Target sequence: MRARWTREARAQLKHQVHYLAERNRQAADRLYLDAHAAADLIARHPEFGRPIDPRVREWGIGREKRYLLRYVPKALVVDIVEFWHTAQERSLPA

Starting nanobody sequence: QVQLAESGGGLVQAGGSLRLSCAASGRTDYLAFEGWFRQAPGKERDFVAGILISYGNTYYADSVKGRFTITRDNYKNTLYLQMDSLKPEDTAVYYCKGIVLDRATLKFLDVWGQGTLVTVSS

Folding the sequences together gives this model.
Amino acid sequence: MRARWTREARAQLKHQVHYLAERNRQAADRLYLDAHAAADLIARHPEFGRPIDPRVREWGIGREKRYLLRYVPKALVVDIVEFWHTAQERSLPA
Amino acid sequence: QVQLAESGGGLVQAGGSLRLSCAASGRTDYLAFEGWFRQAPGKERDFVAGILISYGNTYYADSVKGRFTITRDNYKNTLYLQMDSLKPEDTAVYYCKGIVLDRATLKFLDVWGQGTLVTVSS
């Protein structure tokens, strides 16, 4: 029972944290902490997220839940597969 | 280090209300999440409600949505669970949990309170 971040999701989180840090370092630190705490909570209770298809669930964090984690529950792990801001173009990571 | 102390448990009639408190002390500036879990006899510890502290995002188990409300007083470092419309199946030991960043190892650690018993009769 643990969260595993895909390479893509880690890069997406890093991008969001660095983008926010240019405007508000304290908020960027909080986002980093919140994202990892949310991933741990998701791994313990994968049913919390909203299903968006048969395999993928979605979890909002941050102010007005503007940051989204998408994840896939599996037998022993939960894969965090996306992390993005709702106001940003989702097709960016290819 | 963070310590968590629950209070407010007791005996209440079905349909009644109860408020649990969880006071956090110590190095609470590294506390990222707090939540309530409950364990009925012979069962596993189940999630009840939680809050991400920085932005106040709240989360509830389906079984308690609309009946329970989680809040946090950030000045007192105290987490509350308002439990309304209580049912006999809500009977359990209620535990407060924190997720804390350990700055020395950069790992997140679980911290648990001692638990407080809630009994809902009839």

The target was a RelE/ParE family toxin of a type II toxin-antitoxin system from Sphaerotilaceae. The site comprised a helical stretch including Arg30, Leu33, Asp34, Asp40, Leu41 and Arg44, the loop residues His45 and Phe48, and a strand and loop running from Trp59 to Lys65. At the start, the nanobody's CDR2 bridged helix and strand, CDR3 lay along the helix, Phe33 of CDR1 met target Leu41, and framework Phe47 met target His45 and Phe48. Numbering is sequential along each chain and follows no antibody scheme.

All structures and binding changes described here were computed, not measured. Each trial made one or more substitutions in the binder's incumbent, the best design so far, and was compared with it.

## Trial 1: N57L

Binder Asn57, in CDR2, formed a hydrogen bond to the backbone of target Gly62. N57L produced weaker predicted binding, and the starting design remained the incumbent. The variant could not be placed reliably on the target. Leucine is about the size of asparagine but has no polar group, so it may have left that backbone without a partner.

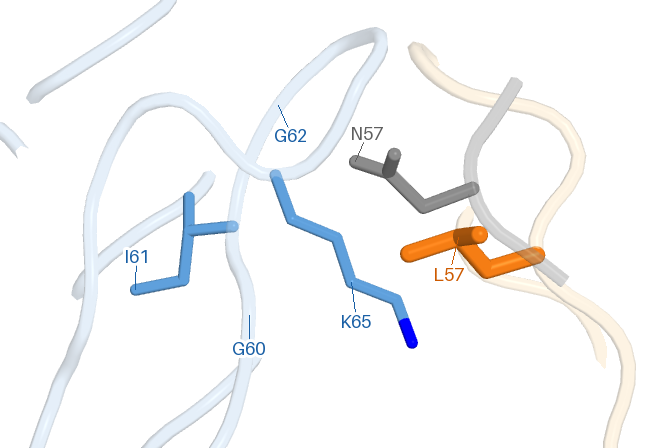
N57L near target Gly60, Ile61, Gly62 and Lys65, with the old side chain gray, the new one orange and target residues blue. Throughout, dashed lines are the polar contacts of just the one model drawn; only those that persist from model to model count as bonds in the text.

## Trial 2: A32W and Y59F

Binder Ala32, in CDR1, grazed target Leu33, Asp34 and Ala37. Binder Tyr59, in CDR2, rested against target Leu41 and Trp59 and hydrogen-bonded to Trp59 and the Gly60 backbone. Carrying A32W and Y59F, the modelled complex appeared less stable than the incumbent, and both were dropped. Its geometry was uncertain. The lost tyrosine hydroxyl or the bulky tryptophan could each have been responsible.

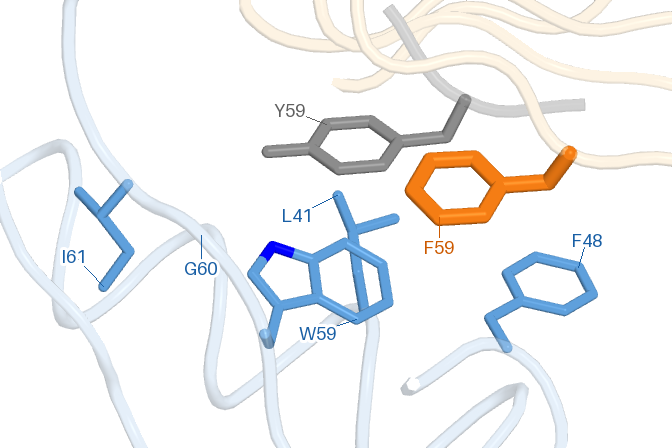
Y59F beside target Leu41, Phe48, Trp59 and Gly60.

## Trial 3: Y55H and N57Q

Binder Tyr55, in CDR2, lay against target Asp34, Gly62 and Arg63, while Asn57 bonded to the Gly62 backbone. Y55H with N57Q left predicted binding about as it was, so the incumbent stayed. No dependable structure emerged. Histidine keeps a ring and glutamine an amide, which may have preserved enough of the original chemistry.

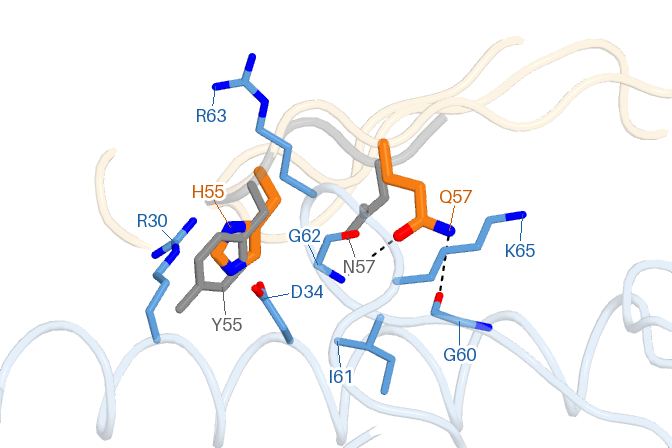
Y55H and N57Q among target Arg30, Asp34, Gly62, Arg63 and Lys65.

## Trial 4: I99Q

Binder Ile99, in CDR3, leaned on Asp40 of the target helix. The predicted result of I99Q was weaker binding, and it was not kept. The variant's position was unresolved. Although aspartate is charged, the neighbouring Ala37 and Leu41 are nonpolar, and an amide probably suited that surface less well than a hydrocarbon.

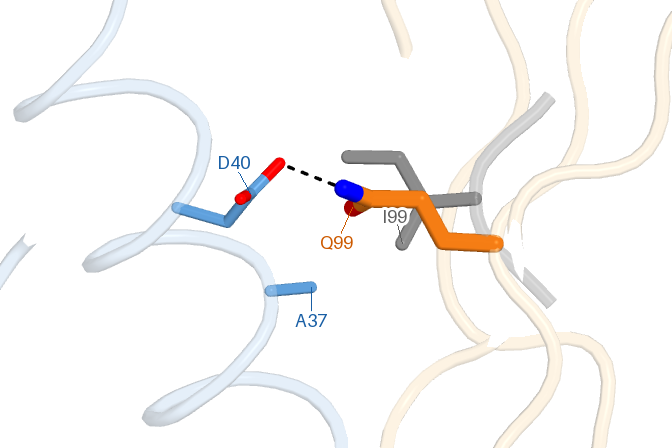
I99Q near target Ala37 and Asp40.

## Trial 5: A32Q and I99L

Binder Ala32 only brushed target Leu33, Asp34 and Ala37, and Ile99 touched Asp40. With A32Q and I99L, the computed complex appeared far more stable, and this design became the incumbent.

Gln32 reached target Leu33, and Leu99 settled against Ala37 and Leu41. Elsewhere, binder Tyr55 gained contact with Arg30 and a hydrogen bond to the Ala27 backbone, Asn57 met Lys65, and Phe108 lost Leu33. Leucine branches farther from the backbone than isoleucine, which may have fitted the nonpolar patch better, but the individual contributions were not separated.

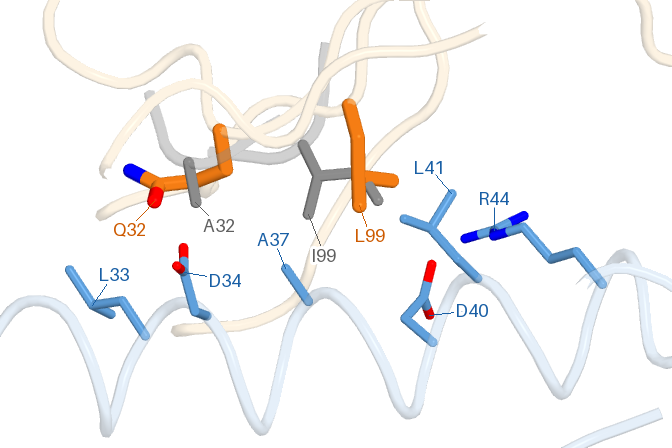
I99L and A32Q along target Leu33, Asp34, Ala37, Asp40 and Leu41.

## Trial 6: Q32K and L99M

Binder Gln32 lay against target Leu33, and Leu99 against Ala37 and Leu41. Q32K with L99M greatly weakened predicted binding, and the pair was discarded. Lys32 found no lasting partner, and Met99 kept only Leu41. CDR2 also loosened: Leu52 lost target Ile61, Ser54 lost Arg30, and Tyr55 lost its bond to Ala27. Poorer contact with the helix may have shifted the whole binder.

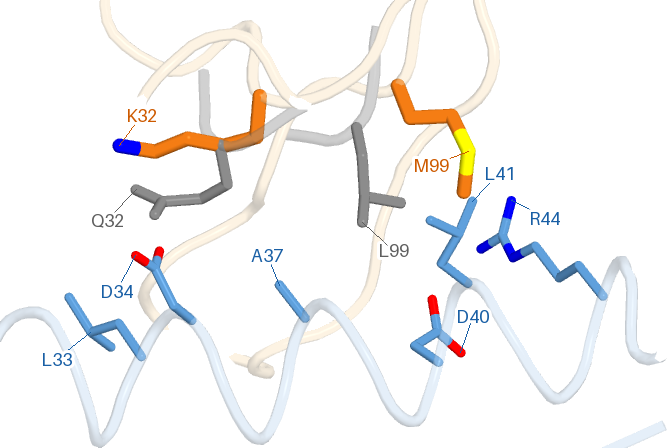
L99M and Q32K facing target Leu33, Ala37, Asp40 and Leu41.

## Trial 7: N57R and L101S

Binder Asn57 bonded to the target's Gly62 backbone and touched Lys65, while Leu101, in CDR3, skimmed Leu33. N57R and L101S produced much weaker predicted binding, leaving the incumbent in place. The model gave no trustworthy arrangement. A long, positive arginine beside target Lys65 was a plausible cause, although the serine may have contributed.

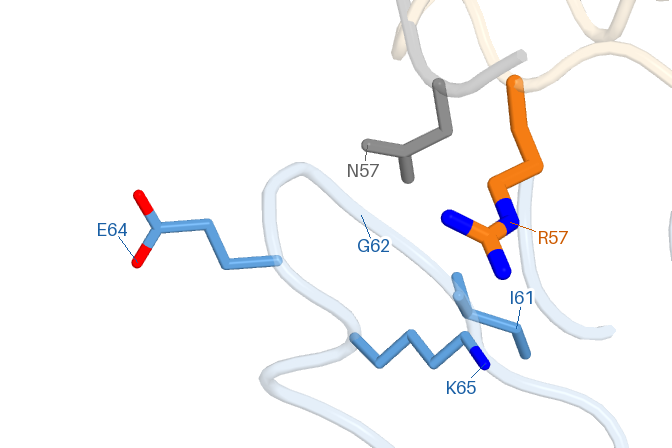
N57R near target Ile61, Gly62, Glu64 and Lys65.

## Trial 8: Y55F and N57T

Binder Tyr55 hydrogen-bonded to the target's Ala27 backbone and contacted Arg30, Gly62 and Arg63. Asn57 engaged Gly62 and Lys65. Carrying Y55F and N57T, the modelled complex appeared more stable than the incumbent and replaced it.

Phe55 gave up the bond to Ala27 but nestled against Ala27, Arg30, Leu31, Gly62 and Arg63, and its backbone hydrogen-bonded to Asp34. Thr57 preserved both of asparagine's interactions. Binder Leu52 also gained target Trp59, and Leu99 gained Asp40. Shedding the hydroxyl may have let the ring sit closer to nonpolar Leu31, though the credit belonged to the pair.

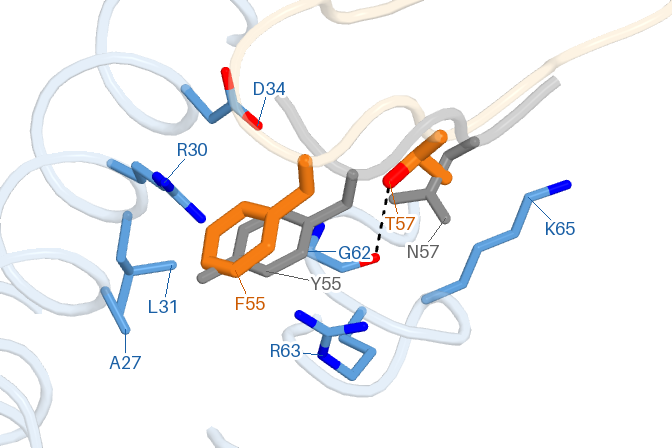
Y55F and N57T among target Ala27, Arg30, Leu31, Asp34, Gly62 and Lys65.

## Trial 9: L52F and L99I

Binder Leu52, in CDR2, sat between helix and strand, touching target Asp34, Trp59 and Ile61. Leu99 covered Ala37, Asp40 and Leu41. L52F with L99I sharply weakened computed binding, and neither was retained. Phe52 kept Trp59 but exchanged Asp34 and Ile61 for Ala38 and Leu41, while Ile99 touched only Leu41. Both remained hydrophobic, which suggested that shape mattered at one or both positions.

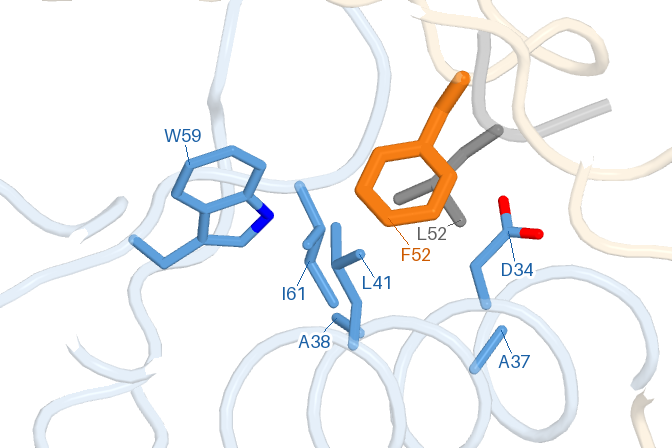
L52F amid target Asp34, Ala38, Leu41, Trp59 and Ile61.

## Trial 10: S54K and T57N

Binder Ser54, in CDR2, touched target Arg30 and hydrogen-bonded to Asp34, and Thr57 engaged Gly62 and Lys65. S54K and T57N produced far weaker predicted binding and were set aside. The binding mode was unclear. Since asparagine had served at position 57 before, suspicion fell mainly on the lysine, a long cation next to target Arg30.

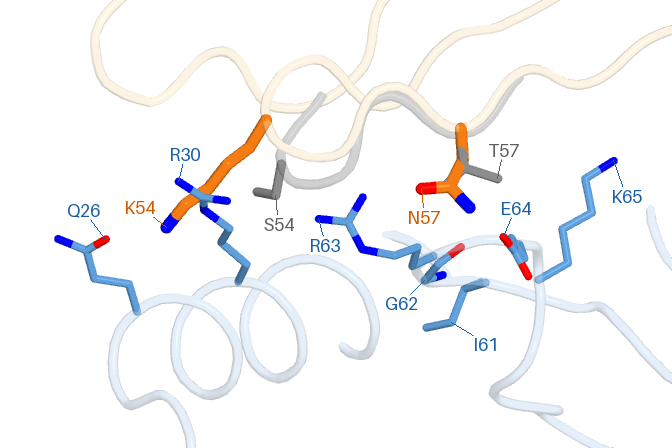
S54K and T57N, laid onto the earlier design's pose, near target Arg30, Gly62 and Lys65.

## Trial 11: L52I

Binder Leu52 contacted target Asp34, Trp59 and Ile61. With L52I alone, the modelled complex appeared far less stable than the incumbent, which stayed. No reliable structure showed why. Because the two residues are isomers, the loss pointed to shape: branching next to the backbone may have disturbed CDR2 or shortened its reach toward the strand.

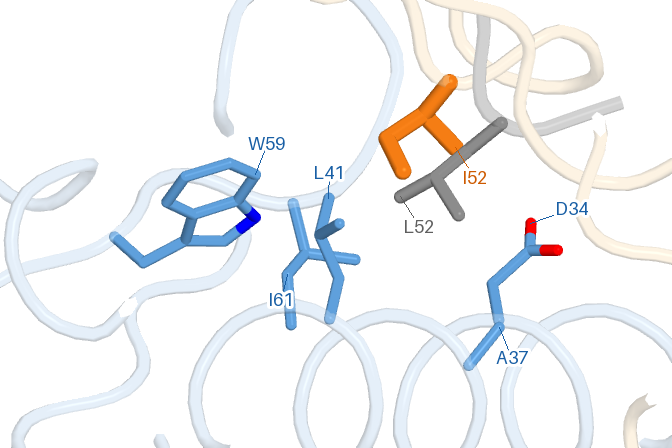
L52I beside target Asp34, Trp59 and Ile61.

## Trial 12: L99F and L101A

Binder Leu99 lay across target Ala37, Asp40 and Leu41, and Leu101 made glancing contact with Leu33. L99F with L101A weakened predicted binding severely, and the variant was rejected.

Phe99 retained only Asp40, while Ala101 sat against Leu33. New interactions appeared, including a salt bridge from binder Arg103 to target Asp29, but Phe55 lost Arg30, and Thr58 and Tyr59 lost Lys65. The rigid ring probably fitted the patch at Ala37 and Leu41 poorly, although it was not tried alone.

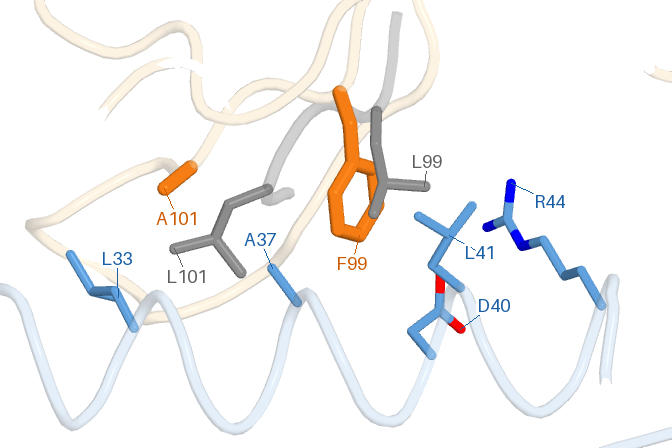
L99F and L101A along target Leu33, Ala37, Asp40 and Leu41.

## Trial 13: L52Y and D110E

Binder Leu52 touched target Asp34, Trp59 and Ile61. Asp110, in CDR3, formed a salt bridge with target Arg44 but lay near the like-charged Asp40. L52Y and D110E produced much weaker computed binding and were not carried forward. The complex was poorly defined. Glutamate preserved the charge, so the large tyrosine, at an already sensitive position, seemed the likelier cause.

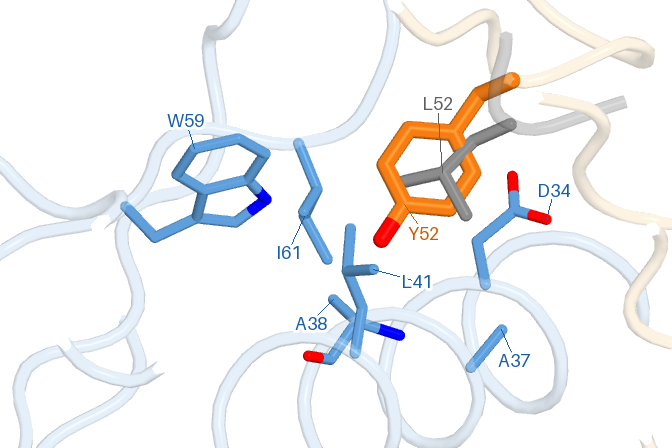
L52Y amid target Asp34, Ala38, Leu41, Trp59 and Ile61.

## Trial 14: S54G

Binder Ser54 rested against target Arg30 and hydrogen-bonded to Asp34. Carrying S54G, the predicted complex appeared more stable, and this variant became the incumbent. Gly54 lost the Arg30 contact but bonded to Asp34 through its backbone. Glycine's small size and conformational freedom may have let the loop present its main chain to the carboxylate more comfortably.

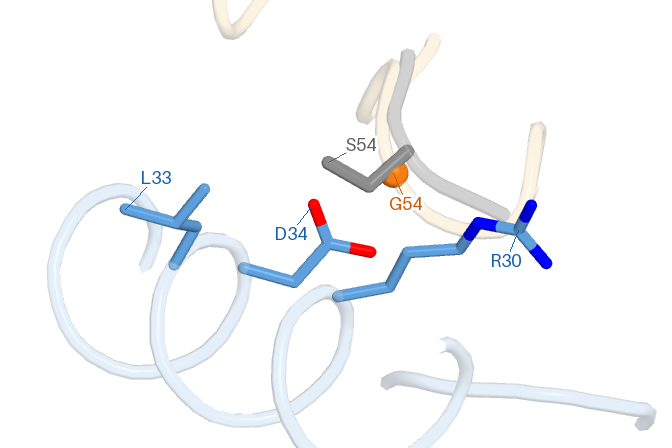
S54G facing target Arg30, Leu33 and Asp34.

## Trial 15: F55L

Binder Phe55 contacted target Ala27, Arg30, Leu31 and Gly62, with a backbone hydrogen bond to Asp34. F55L left predicted binding essentially unchanged, and the incumbent kept phenylalanine. Leu55 preserved all these interactions except that with Ala27, while Thr57 gained target Ile61 and binder Tyr59 bonded to target Trp59. An aromatic ring therefore seemed unnecessary here.

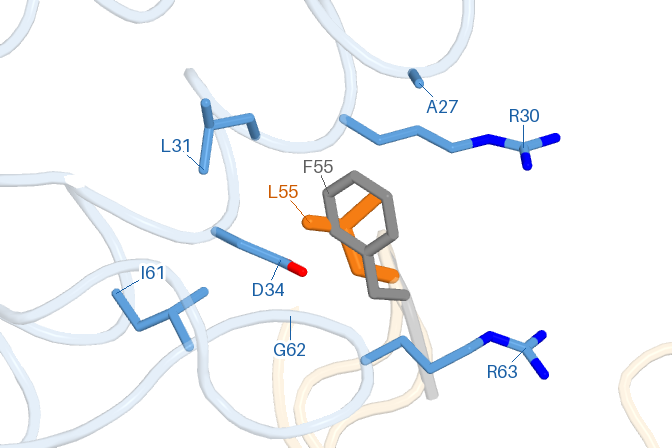
F55L among target Ala27, Arg30, Leu31, Asp34 and Gly62.

## Trial 16: D110Y

Binder Asp110 lay against target Arg44 and formed a salt bridge with it. D110Y produced practically unaltered predicted binding and was not adopted. Tyr110 stayed against Arg44 and hydrogen-bonded to both the side chain and the backbone of Asp40. These bonds plausibly offset the lost charge pair.

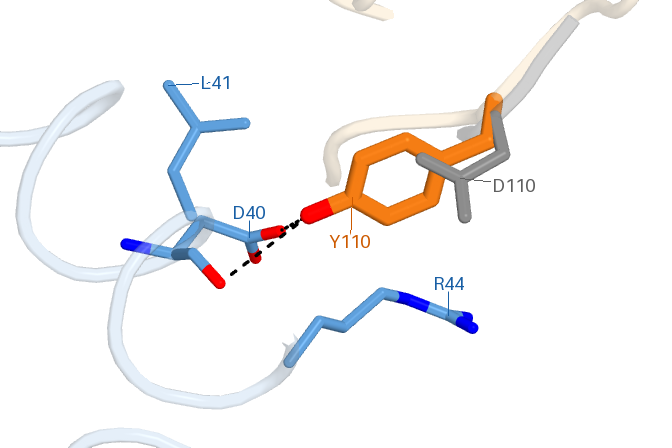
D110Y beside target Asp40, Leu41 and Arg44.

## Trial 17: T57D and D110W

Binder Thr57 bonded to the target's Gly62 backbone and touched Lys65, and Asp110 paired with Arg44. With T57D and D110W, the modelled complex appeared much less stable than the incumbent, and both were discarded.

Asp57 kept the Gly62 bond and formed a salt bridge with Lys65, but brought its negative charge close to target Asp34. Trp110 made no persistent contact, and Leu99 lost Leu41. Repulsion, the uncompensated loss of Arg44, or both could have outweighed the new bridge.

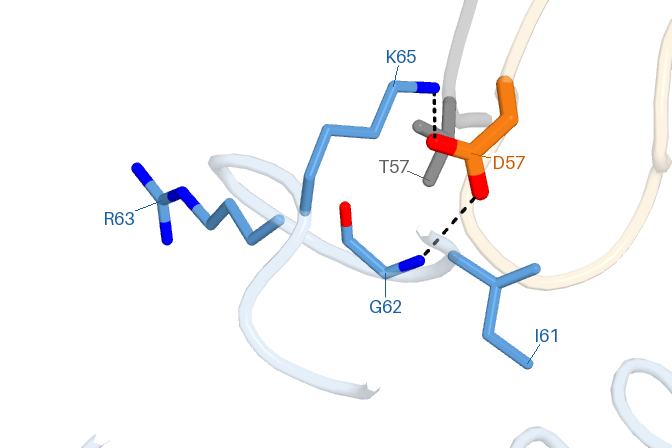
T57D near target Ile61, Gly62, Arg63 and Lys65.

## Trial 18: L99R

Binder Leu99 spanned target Ala37, Asp40, Leu41 and Arg44. L99R weakened predicted binding drastically, so leucine stayed. The variant could not be positioned with any certainty. Arginine might have paired with Asp40, but it probably put a bulky charge over the nonpolar patch and near target Arg44.

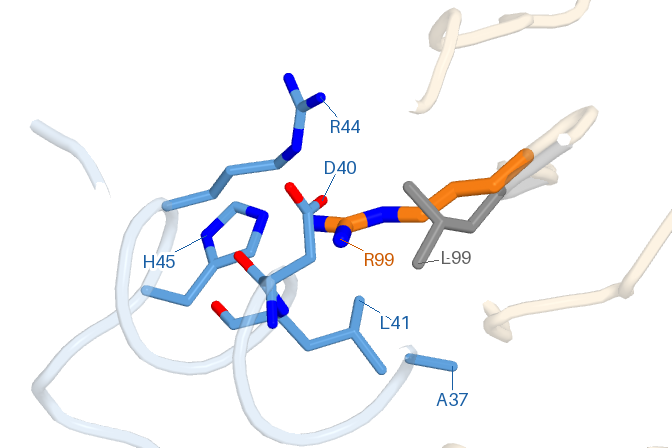
L99R, laid onto the earlier design's pose, near target Ala37, Asp40, Leu41 and Arg44.

## The final design and its interface

The best design was that of trial 14, carrying A32Q, S54G, Y55F, N57T and I99L. It was predicted to bind far better than the start, and its interface was modelled with confidence.

Final sequence: QVQLAESGGGLVQAGGSLRLSCAASGRTDYLQFEGWFRQAPGKERDFVAGILIGFGTTYYADSVKGRFTITRDNYKNTLYLQMDSLKPEDTAVYYCKGLVLDRATLKFLDVWGQGTLVTVSS

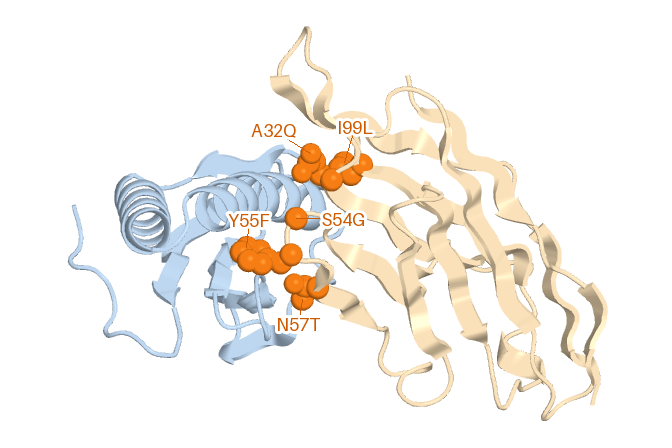
The whole final complex, with the target pale blue, the binder pale orange and the side chains that differ from the start as orange spheres.

The predictions favored leucine at two binder positions: 52, against target Trp59 and Ile61, and 99, on the helix around Ala37 and Leu41. In the rest of CDR2, they favored glycine at 54 and phenylalanine or leucine at 55, both offering backbone hydrogen bonds to target Asp34. Position 57 suited a small, neutral, polar residue able to bond to the Gly62 backbone, and Tyr59 supplied a bond to Gly60.

Around this core, binder Gln32 covered target Leu33, and position 110 accepted either aspartate, pairing with Arg44, or tyrosine, bonding to Asp40. Binder Phe33, Phe37, Phe47, Thr58, Lys97 and Phe108 also contacted the target but were never varied.

The predictions argued against isoleucine or aromatic rings at 52 and 99, and against polar or charged residues at 99. They also disfavored added charges at 32, 54 and 57, although those were tried only in pairs. Overall, they favored closely fitting nonpolar side chains and backbone hydrogen bonds over added bulk or charge.